Target, replication factor A protein 3 from Mucorales: MDKPTPRINSSLREKYIGQTVRVIGKLVSLSGDTAVLESTDNGQILVHVNGESRWGTDYIEVIGQVEPDFTLKEFKTTNLGNDFS

Starting antibody Fv, with heavy (HC) and light (LC) chains each numbered sequentially: VH: DVQLQESGPSLVKPSQTLSLTCSVTGDSVRLQIWSWIRKFPGNRLEYMGYVYNPRHTEYNPSLKSRISITRDTSKNQYYLDLNSVTTEDTATYYCANFVLKYWGQGTLVTVSA VL: DIVLTQSPATLSVTPGNSVSLSCRASQSVRSILHWYQQKSHESPRLLIKFATTLESGIPSRFSGSGSGTDFTLSINSVETEDFGMYFCQQSSSLPFTFGGGTKLEIK

Predicted structure:
């Protein structure tokens, strides 16, 4: 039985290096194959997006692997809408 | 509020290394992405690069052999080192956050013999 | 590198009139284009992000439009505090680049 994918903020990434995690954040920048999300703790997470990701709303959940440089290798995104509280 | 402040020498001789410090308050250098930008005489702006952490930096290819952007999270500072400067590197240097919303006041660095 | 070409280089206007500033990209930047104001002796100030989104605290007389390669910053009823330099900036691809600027000056 696989463990549930943990949901983390930007400050917890160093504890999860090499693991698949969920992050909810506000899309701050999208640049080529790279996105930046502002996490709930206001920390920025640099995400390497896959070529099929659709970034259509301000608030996004990303499932991905935490890399040793604290970037996130994206596996899946889910658009959460433009108003998230 | 996030505040950034550049510090460093105002005069550097050709062939030396230009070294600047950006001091950050109101946000964490460890958790954010931080940029350096410069403005030449004549109002041309150039994005120099950013640092995310020691294992992840990106530099403008025009500067890649000469530039290093580093940080010290214990001091909440990040740094610009530009090697082998010439008079063409005379500019006002700004530190800023990644999305270029918060900027320092800028510091004029003159490269002159 | 994506080249951003701003026109005109200088725009003279009487306060109260409206103006439009152009920024043209050498290749598509989608909508990942931003507008800045810089007055003498000040740091750049973000006005518009993602081509059309007004930054918090910026007067509503500023607006942005366009996508792809052609972008416009509009100032409805220019005020005296609006005079200065205006730059567009793209963050669609590295290296990020700025336009050459438009100087807005009093006529």
């Amino acid at each position: 039985m696989d463990k549930p994918t943990p949901r983390i903020n930007s400050s917890l990434r160093e504890k999860y290096i090499g693991q698949t995690v969920r992050v909810i954040g506000k899309l701050v920048s999208l640049s080529g194959d790279t996105a930046v999300l502002e996490s709930t703790d206001n920390g920025q997470i640099l995400v390497h997006v896959n070529g099929e990701s659709r970034w259509g709303t301000d608030y996004i959940e990303v499932i991905g692997q935490v890399e040793p440089d604290f970037t996130l290798k994206e596996f899946k995104t889910t658009n959460l809408g433009n108003d998230f509280s | 509020d996030v505040q950034l402040q550049e510090s460093g020498p105002s005069l550097v001789k050709p062939s030396q290394t230009l070294s600047l410090t950006c001091s950050v308050t109101g946000d964490s250098v460890r958790l954010q992405i931080w940029s350096w930008i410069r403005k030449f005489p004549g109002n041309r702006l150039e994005y120099m690069g950013y640092v995310y952490n020691p294992r992840h930096t990106e530099y403008n290819p025009s500067l890649k052999s000469r530039i290093s952007i580093t940080r010290d999270t214990s001091k909440n500072q990040y740094y610009l080192d530009l090697n082998s400067v010439t008079t063409e590197d005379t500019a006002t240097y700004y530190c800023a956050n990644f999305v270029l919303k918060y900027w320092g006041q800028g510091t004029l660095v003159t490269v002159s013999a | 590198d994506i080249v951003l070409t701003q026109s005109p280089a200088t725009l003279s206007v009487t306060p109260g009139n409206s103006v439009s500033l152009s920024c043209r990209a050498s290749q598509s930047v989608r909508s990942i284009l931003h507008w800045y104001q810089q007055k003498s002796h000040e740091s750049p100030r973000l006005l518009i992000k993602f081509a059309t989104t007004l930054e918090s605290g910026i007067p509503s007389r500023f607006s942005g439009s366009g996508s792809g390669t052609d972008f416009t910053l509009s100032i409805n009823s220019v005020e005296t505090e609006d005079f200065g330099m205006y730059f567009c900036q793209q963050s669609s691809s590295l290296p990020f680049t700025f336009g050459g600027g438009t100087k807005l000056e009093i006529k």

All structures and outcomes here are computed predictions, not laboratory measurements.

## Candidate 1: CDR-L1

Q: LC Ile32 rests against target Leu30. What does mutating isoleucine 32 to arginine do?

A: The candidate is predicted to bind better and becomes the current lead. Arg32 forms a salt bridge with target Asp58 and hydrogen-bonds to the Leu27 backbone. Charge pairing probably helps, though the pose also shifts, rearranging CDR-H1 contacts.

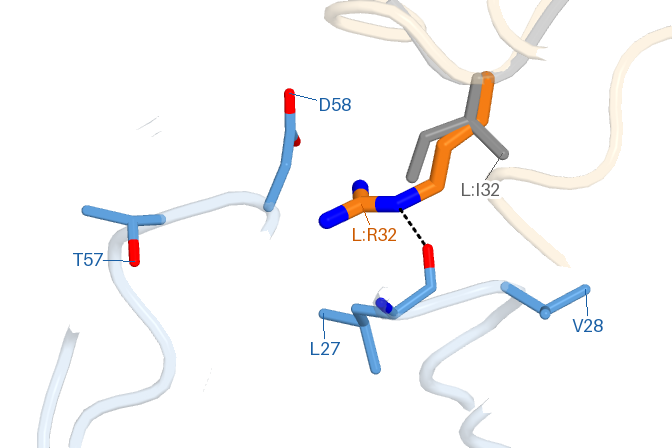
LC isoleucine 32 (gray, overlaid on the new pose) to arginine (orange), with target Leu27, Val28 and Asp58 (blue). In every panel, a dashed line is a polar contact in that particular model; the text goes by what most predictions agree on, which may be fewer bonds.

## Candidate 2: CDR-H1 and CDR-L3

Q: HC Arg30 pairs with target Glu14 and touches Phe70; LC Ser91 hydrogen-bonds to target Val28's backbone. What about arginine 30 to tyrosine with serine 91 to methionine?

A: Predicted binding is worse, so neither is kept. Packing against target Phe70 and Val28 survives, but both polar bonds disappear, and either loss could matter.

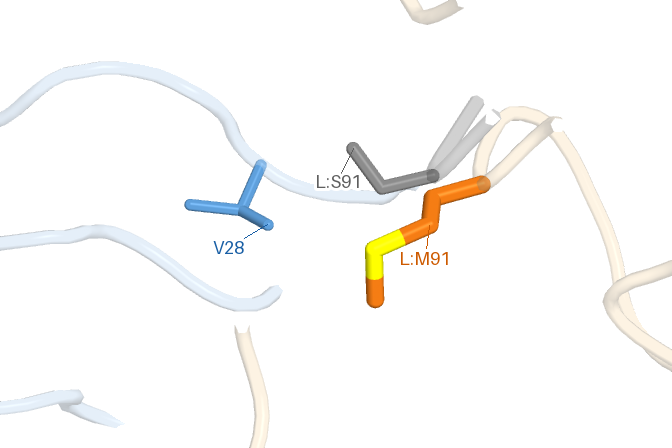
LC serine 91 to methionine, beside target Val28.

## Candidate 3: CDR-H1

Q: HC Gln32 hydrogen-bonds to target Gln44's backbone. How does glutamine 32 to phenylalanine fare?

A: It is predicted to bind far worse and is dropped. No reliable pose emerges, so blaming the ring's bulk or lack of polar groups remains a guess.

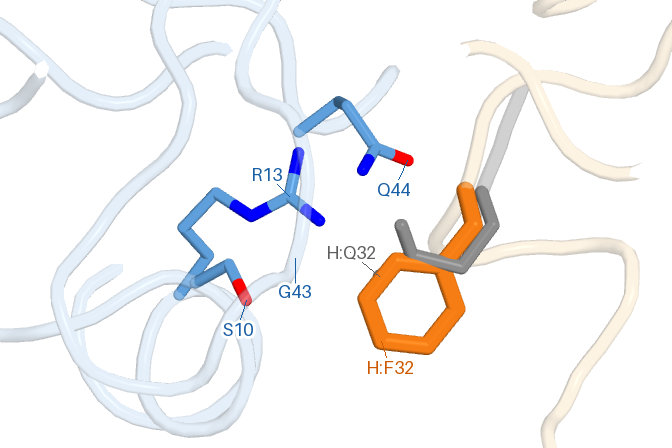
HC glutamine 32 to phenylalanine, with target Arg13, Gly43 and Gln44.

## Candidate 4: CDR-L3

Q: LC Ser92 only grazes target Val28, Ser29 and Leu30. What follows from serine 92 to isoleucine?

A: Predicted to bind better, this becomes the current lead. Ile92 makes a backbone-to-backbone hydrogen bond with target Leu30, while CDR-L1 contacts rearrange around target Asp58. The branched side chain may steady the loop for that bond.

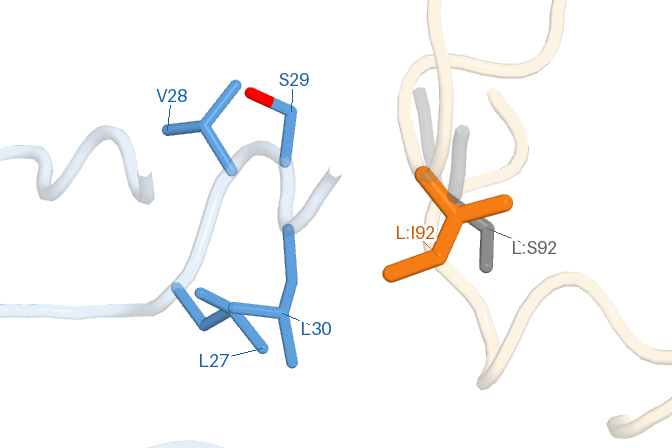
LC serine 92 to isoleucine, with target Leu27 through Leu30.

## Candidate 5: CDR-H2

Q: HC Tyr52 hydrogen-bonds to target Arg13 and the Phe70 backbone and touches Leu46 and Thr71; HC Asn53 skims target Asp69. What about tyrosine 52 to histidine plus asparagine 53 to serine?

A: The pair is predicted to bind better and joins the current lead. His52 loses those hydrogen bonds but sits against target Leu46, Asp69 and Thr71, and HC Ser53 hydrogen-bonds to Asp69. Smaller residues may fit more snugly here, though neither can be credited alone.

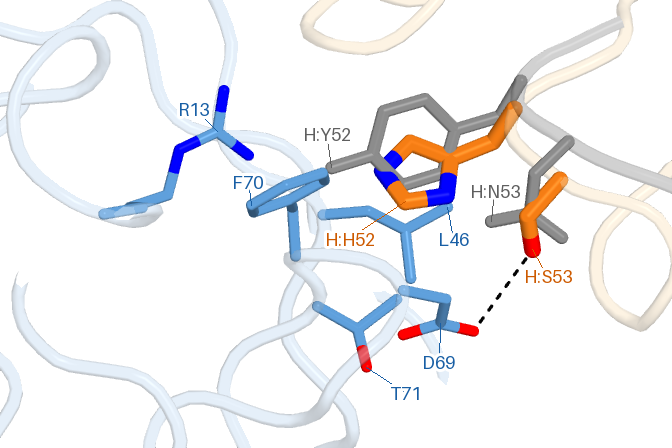
HC tyrosine 52 to histidine and asparagine 53 to serine, with target Leu46, Asp69 and Thr71.

## Candidate 6: CDR-L2

Q: LC Phe50 lies against target Lys26 and Val28. What does phenylalanine 50 to lysine do?

A: Predicted binding is far worse, so phenylalanine stays. Lysine gains a salt bridge with target Asp58 but loses both packing contacts, and CDR-H1 contacts shift. The charge apparently cannot replace the ring's nonpolar surface.

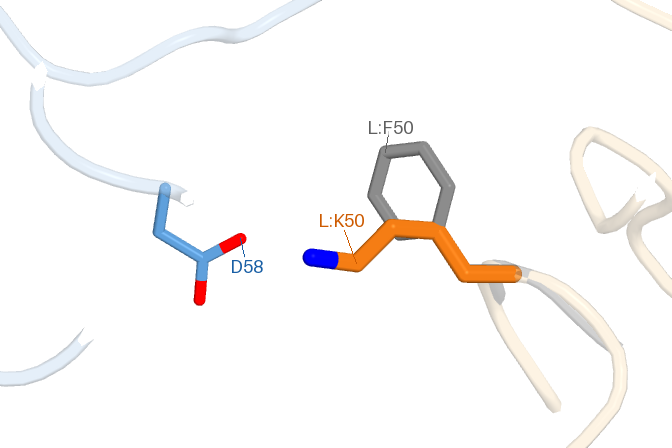
LC phenylalanine 50 to lysine, with target Asp58 and the old binder overlaid on the new pose.

## Candidate 7: CDR-H1 and CDR-L3

Q: HC Ile33 contacts target Val36 and Leu46; LC Ser91 bonds to target Val28's backbone. How do isoleucine 33 to leucine and serine 91 to tryptophan fare?

A: The candidate is predicted to bind far worse and is discarded. Leucine trades target Val36 for Gln44, tryptophan makes little contact, and LC Ile92 loses its backbone bond. Either new shape may fit poorly.

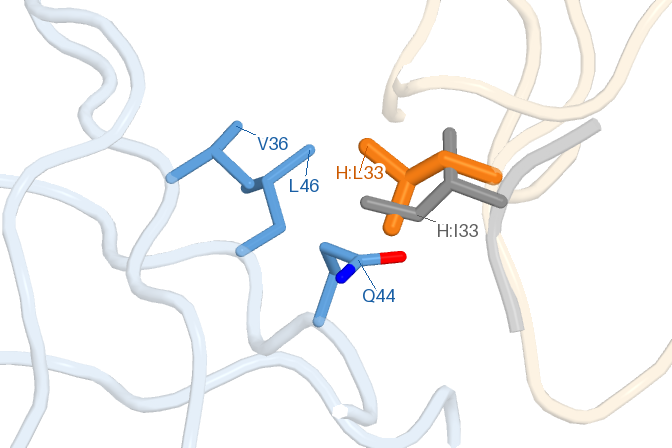
HC isoleucine 33 to leucine, with target Val36, Gln44 and Leu46.

## Candidate 8: CDR-L3

Q: LC Ser93 brushes target Ser31. What comes of serine 93 to threonine?

A: Predicted binding hardly changes, and the current lead stands. Threonine merely skims target Leu30 and Ser31, suggesting a peripheral position.

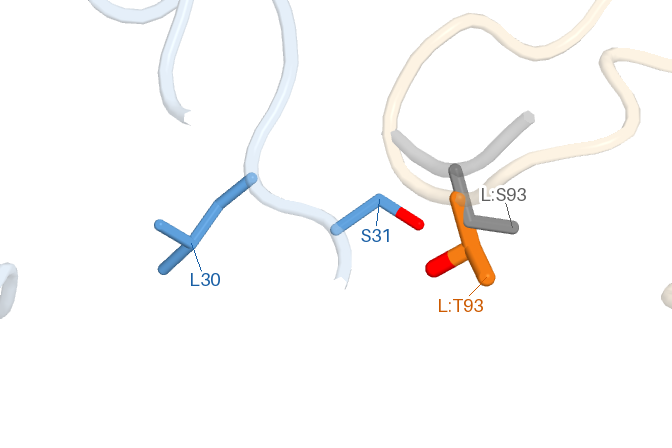
LC serine 93 to threonine, with target Leu30 and Ser31.

## Candidate 9: CDR-L1 and CDR-L3

Q: LC Ser31 has no lasting contact; LC Leu94 grazes target Ser31. What about LC serine 31 to arginine with leucine 94 to phenylalanine?

A: The pair is predicted to bind about as well and is not kept. Arginine pairs with target Asp58, and phenylalanine's backbone bonds to target Ser31. HC Tyr50 loses contact with target Leu46, possibly offsetting these gains.

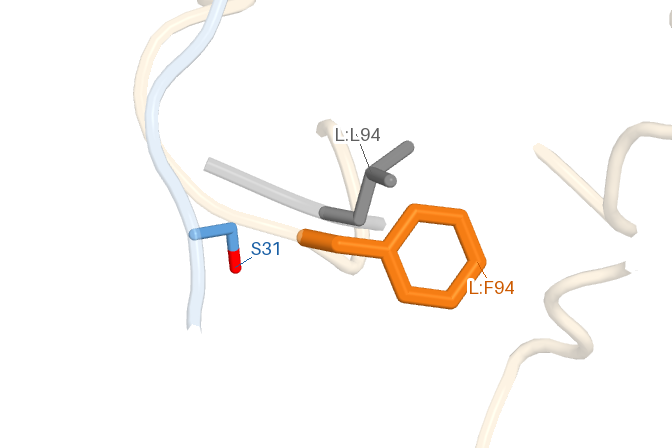
LC leucine 94 to phenylalanine, beside target Ser31.

## Candidate 10: CDR-L1

Q: LC Arg32 pairs with target Asp58, bonds to the Leu27 backbone and touches Val28. What does arginine 32 to lysine do?

A: Predicted binding is similar, and arginine stays. Lysine preserves the salt bridge and backbone bond, so either long, positive side chain seems to serve.

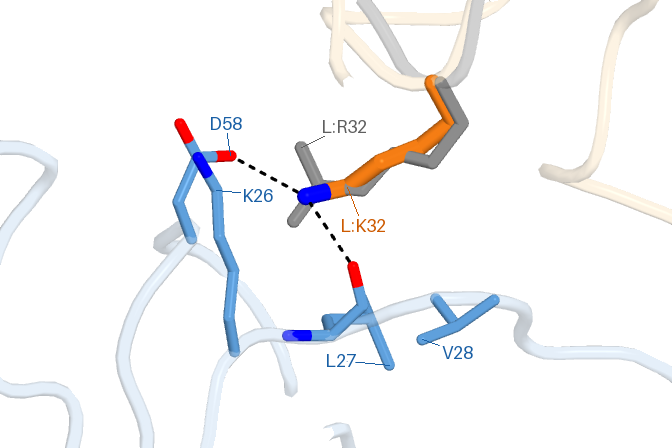
LC arginine 32 to lysine, with target Leu27, Val28 and Asp58.

## Candidate 11: CDR-L2

Q: LC Thr53 lacks a steady target partner. How does threonine 53 to valine fare?

A: With predicted binding essentially unchanged, it is not adopted. Valine scarcely reaches target Lys26, probably too little contact to matter.

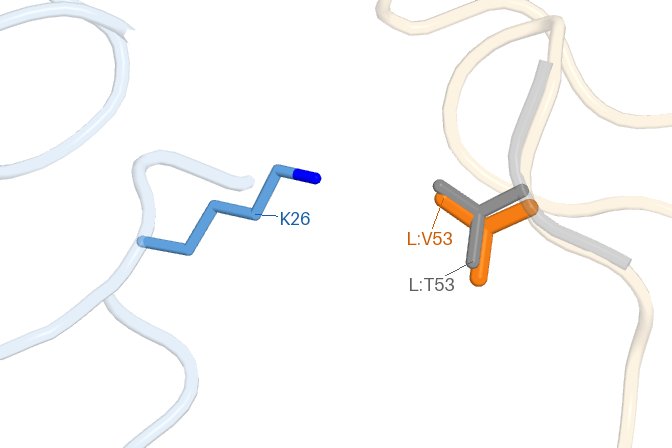
LC threonine 53 to valine, near target Lys26.

## Candidate 12: CDR-L3

Q: LC Ile92 shares a backbone hydrogen bond with target Leu30. What follows from isoleucine 92 to alanine?

A: This is predicted to bind worse, so isoleucine remains. Like the earlier serine, alanine lacks that bond, supporting the idea that a bulkier side chain positions the backbone.

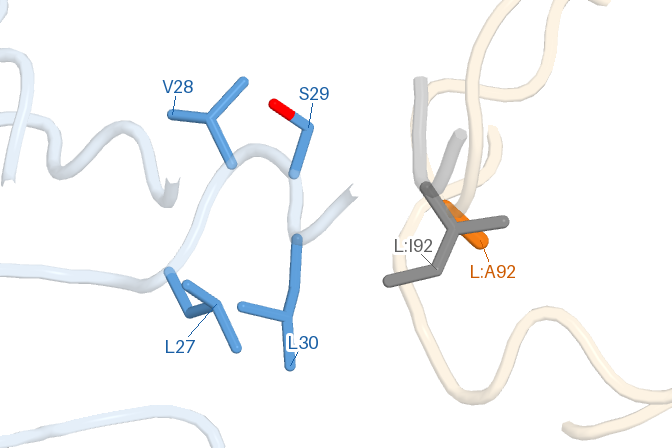
LC isoleucine 92 to alanine, with target Leu27 through Leu30.

## Candidate 13: CDR-H2

Q: HC His56 rests on target Leu46 and Thr71. What about histidine 56 to phenylalanine?

A: Predicted binding stays level, and histidine is retained. The ring additionally reaches target Thr34 and His48; the contacts do not explain why this brings no gain.

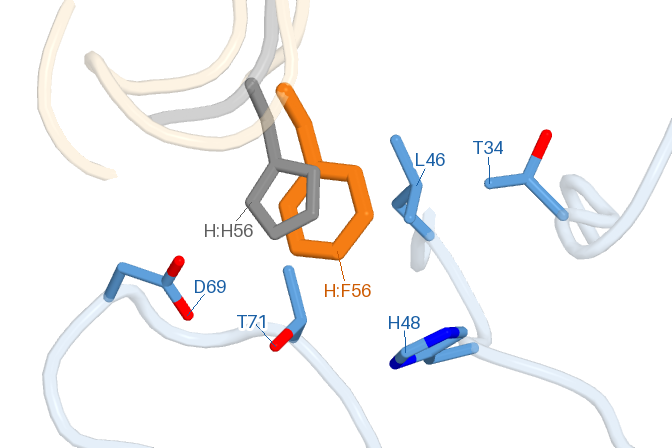
HC histidine 56 to phenylalanine, with target Thr34, Leu46, His48 and Thr71.

## Candidate 14: CDR-H3 and CDR-L1

Q: HC Phe98 covers target Val28 and Val36; LC Arg30 bonds to target Trp55's backbone. How do phenylalanine 98 to lysine and arginine 30 to histidine fare?

A: Predicted to bind far worse, the pair is dropped. Lysine touches target Val36 and Gln44 but leaves Val28, and histidine finds no stable partner. Placing a charge against valines is plausibly costly, though the mutations' effects cannot be separated.

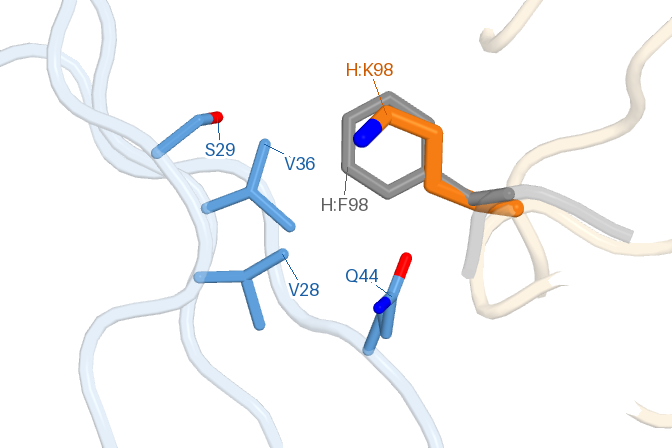
HC phenylalanine 98 to lysine, with target Val28, Val36 and Gln44.

## Candidate 15: CDR-H2 and CDR-L3

Q: HC His56 touches target Leu46 and Thr71; LC Ser91 bonds to target Val28's backbone. What about histidine 56 to tyrosine with serine 91 to leucine?

A: The candidate is predicted to bind much like the current lead, which stays. Tyrosine adds contact with target Thr34 and a hydrogen bond to His48. Leucine lies against target Val28 and bonds through its backbone to Ser29, perhaps compensating for serine's lost bond.

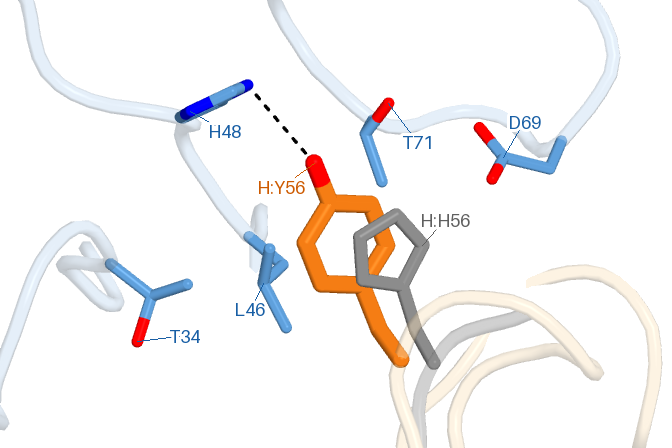
HC histidine 56 to tyrosine, with target Thr34, Leu46, His48 and Thr71.

## Candidate 16: CDR-L1 and CDR-L2

Q: LC Arg30 bonds to target Trp55's backbone; LC Phe50 contacts target Lys26 and Val28. What comes of arginine 30 to tyrosine plus phenylalanine 50 to tyrosine?

A: Binding is predicted to be worse, and neither is kept. LC Tyr30 makes no lasting contact, while LC Tyr50 retains only target Lys26. Losing either the hydrogen bond or the valine packing could be responsible.

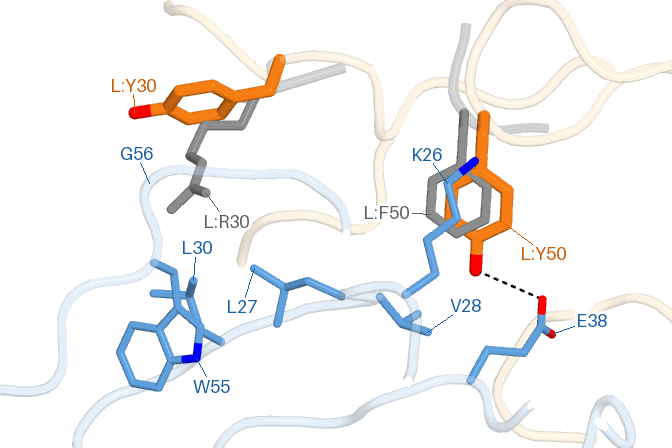
LC arginine 30 to tyrosine and phenylalanine 50 to tyrosine, with target Lys26, Val28 and Trp55.

## Candidate 17: CDR-H2

Q: HC His52 sits against target Leu46, Asp69 and Thr71. What does histidine 52 to glutamate do?

A: It is predicted to bind about equally, and histidine stays. Glutamate keeps the target Leu46 contact but brings a like charge near Asp69. The contacts leave this tolerance unexplained.

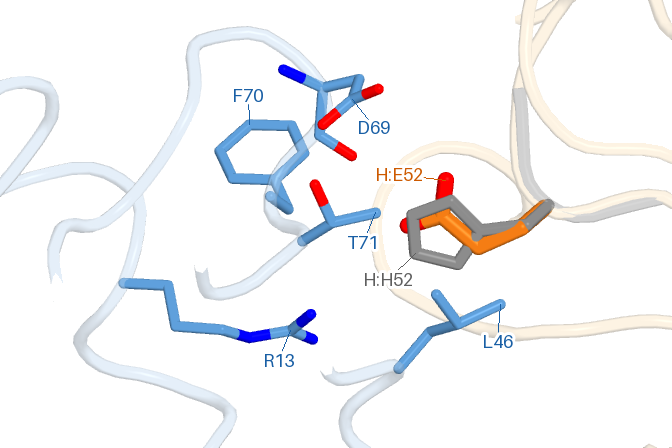
HC histidine 52 to glutamate, with target Leu46, Asp69 and Thr71.

## Candidate 18: CDR-L1

Q: LC Arg32 engages target Leu27, Val28 and Asp58. How does arginine 32 to phenylalanine fare?

A: It is predicted to bind worse and is set aside. The ring touches target Leu27 and Val28 but loses the hydrogen bond and salt bridge. Although LC Arg30 now pairs with target Asp58, a positive hydrogen-bond donor seems to matter at position 32 itself.

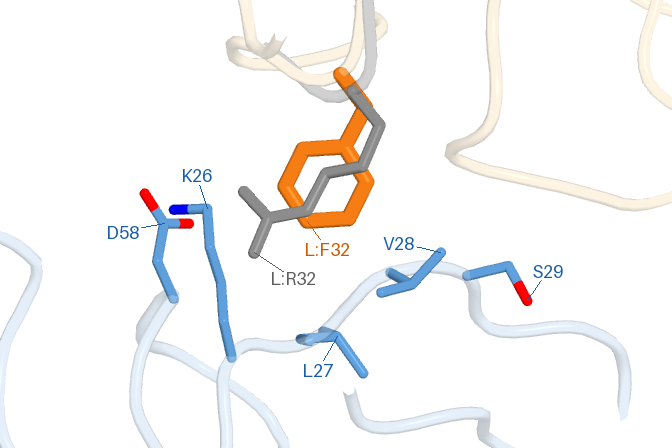
LC arginine 32 to phenylalanine, with target Leu27, Val28 and Asp58.

## The resulting design

Candidate 5 is the overall best and is predicted to bind far better than the start. It carries LC isoleucine 32 to arginine, LC serine 92 to isoleucine, HC tyrosine 52 to histidine and HC asparagine 53 to serine.

Its sequence: VH: DVQLQESGPSLVKPSQTLSLTCSVTGDSVRLQIWSWIRKFPGNRLEYMGYVHSPRHTEYNPSLKSRISITRDTSKNQYYLDLNSVTTEDTATYYCANFVLKYWGQGTLVTVSA VL: DIVLTQSPATLSVTPGNSVSLSCRASQSVRSRLHWYQQKSHESPRLLIKFATTLESGIPSRFSGSGSGTDFTLSINSVETEDFGMYFCQQSISLPFTFGGGTKLEIK

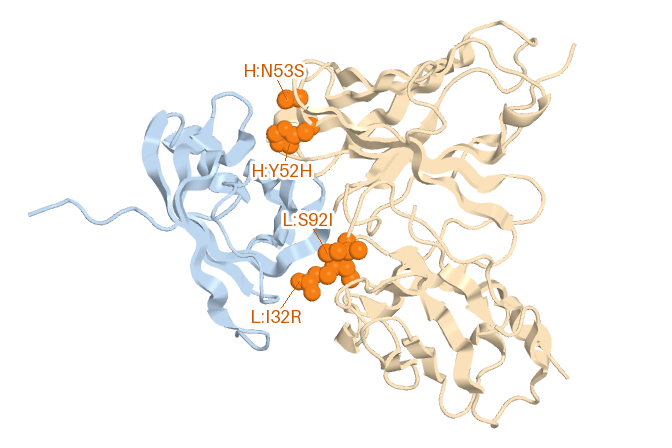
The final complex, with the target pale blue, the binder pale orange and mutated side chains as orange spheres.

## What this target wants

The predictions favor a long, positive side chain at LC 32, reaching target Asp58 and the Leu27 backbone, and isoleucine over small residues at LC 92, beside target Leu30. They also favor keeping LC Phe50 against target Val28 and HC Gln32 bonded to target Gln44's backbone.

Paired mutations give less certain support to nonpolar HC Ile33 and Phe98 over the target's Val28, Val36 and Leu46 patch, arginine at position 30 of both chains, and a small hydrogen-bond donor at HC 53 facing target Asp69. HC 52 and 56 and LC 53 and 93 appear more tolerant.

The predictions argue against lysine at LC 50, phenylalanine at either chain's position 32 and, more tentatively, charge at HC 98 or tryptophan at LC 91. Extra contacts alone do not ensure better predicted binding.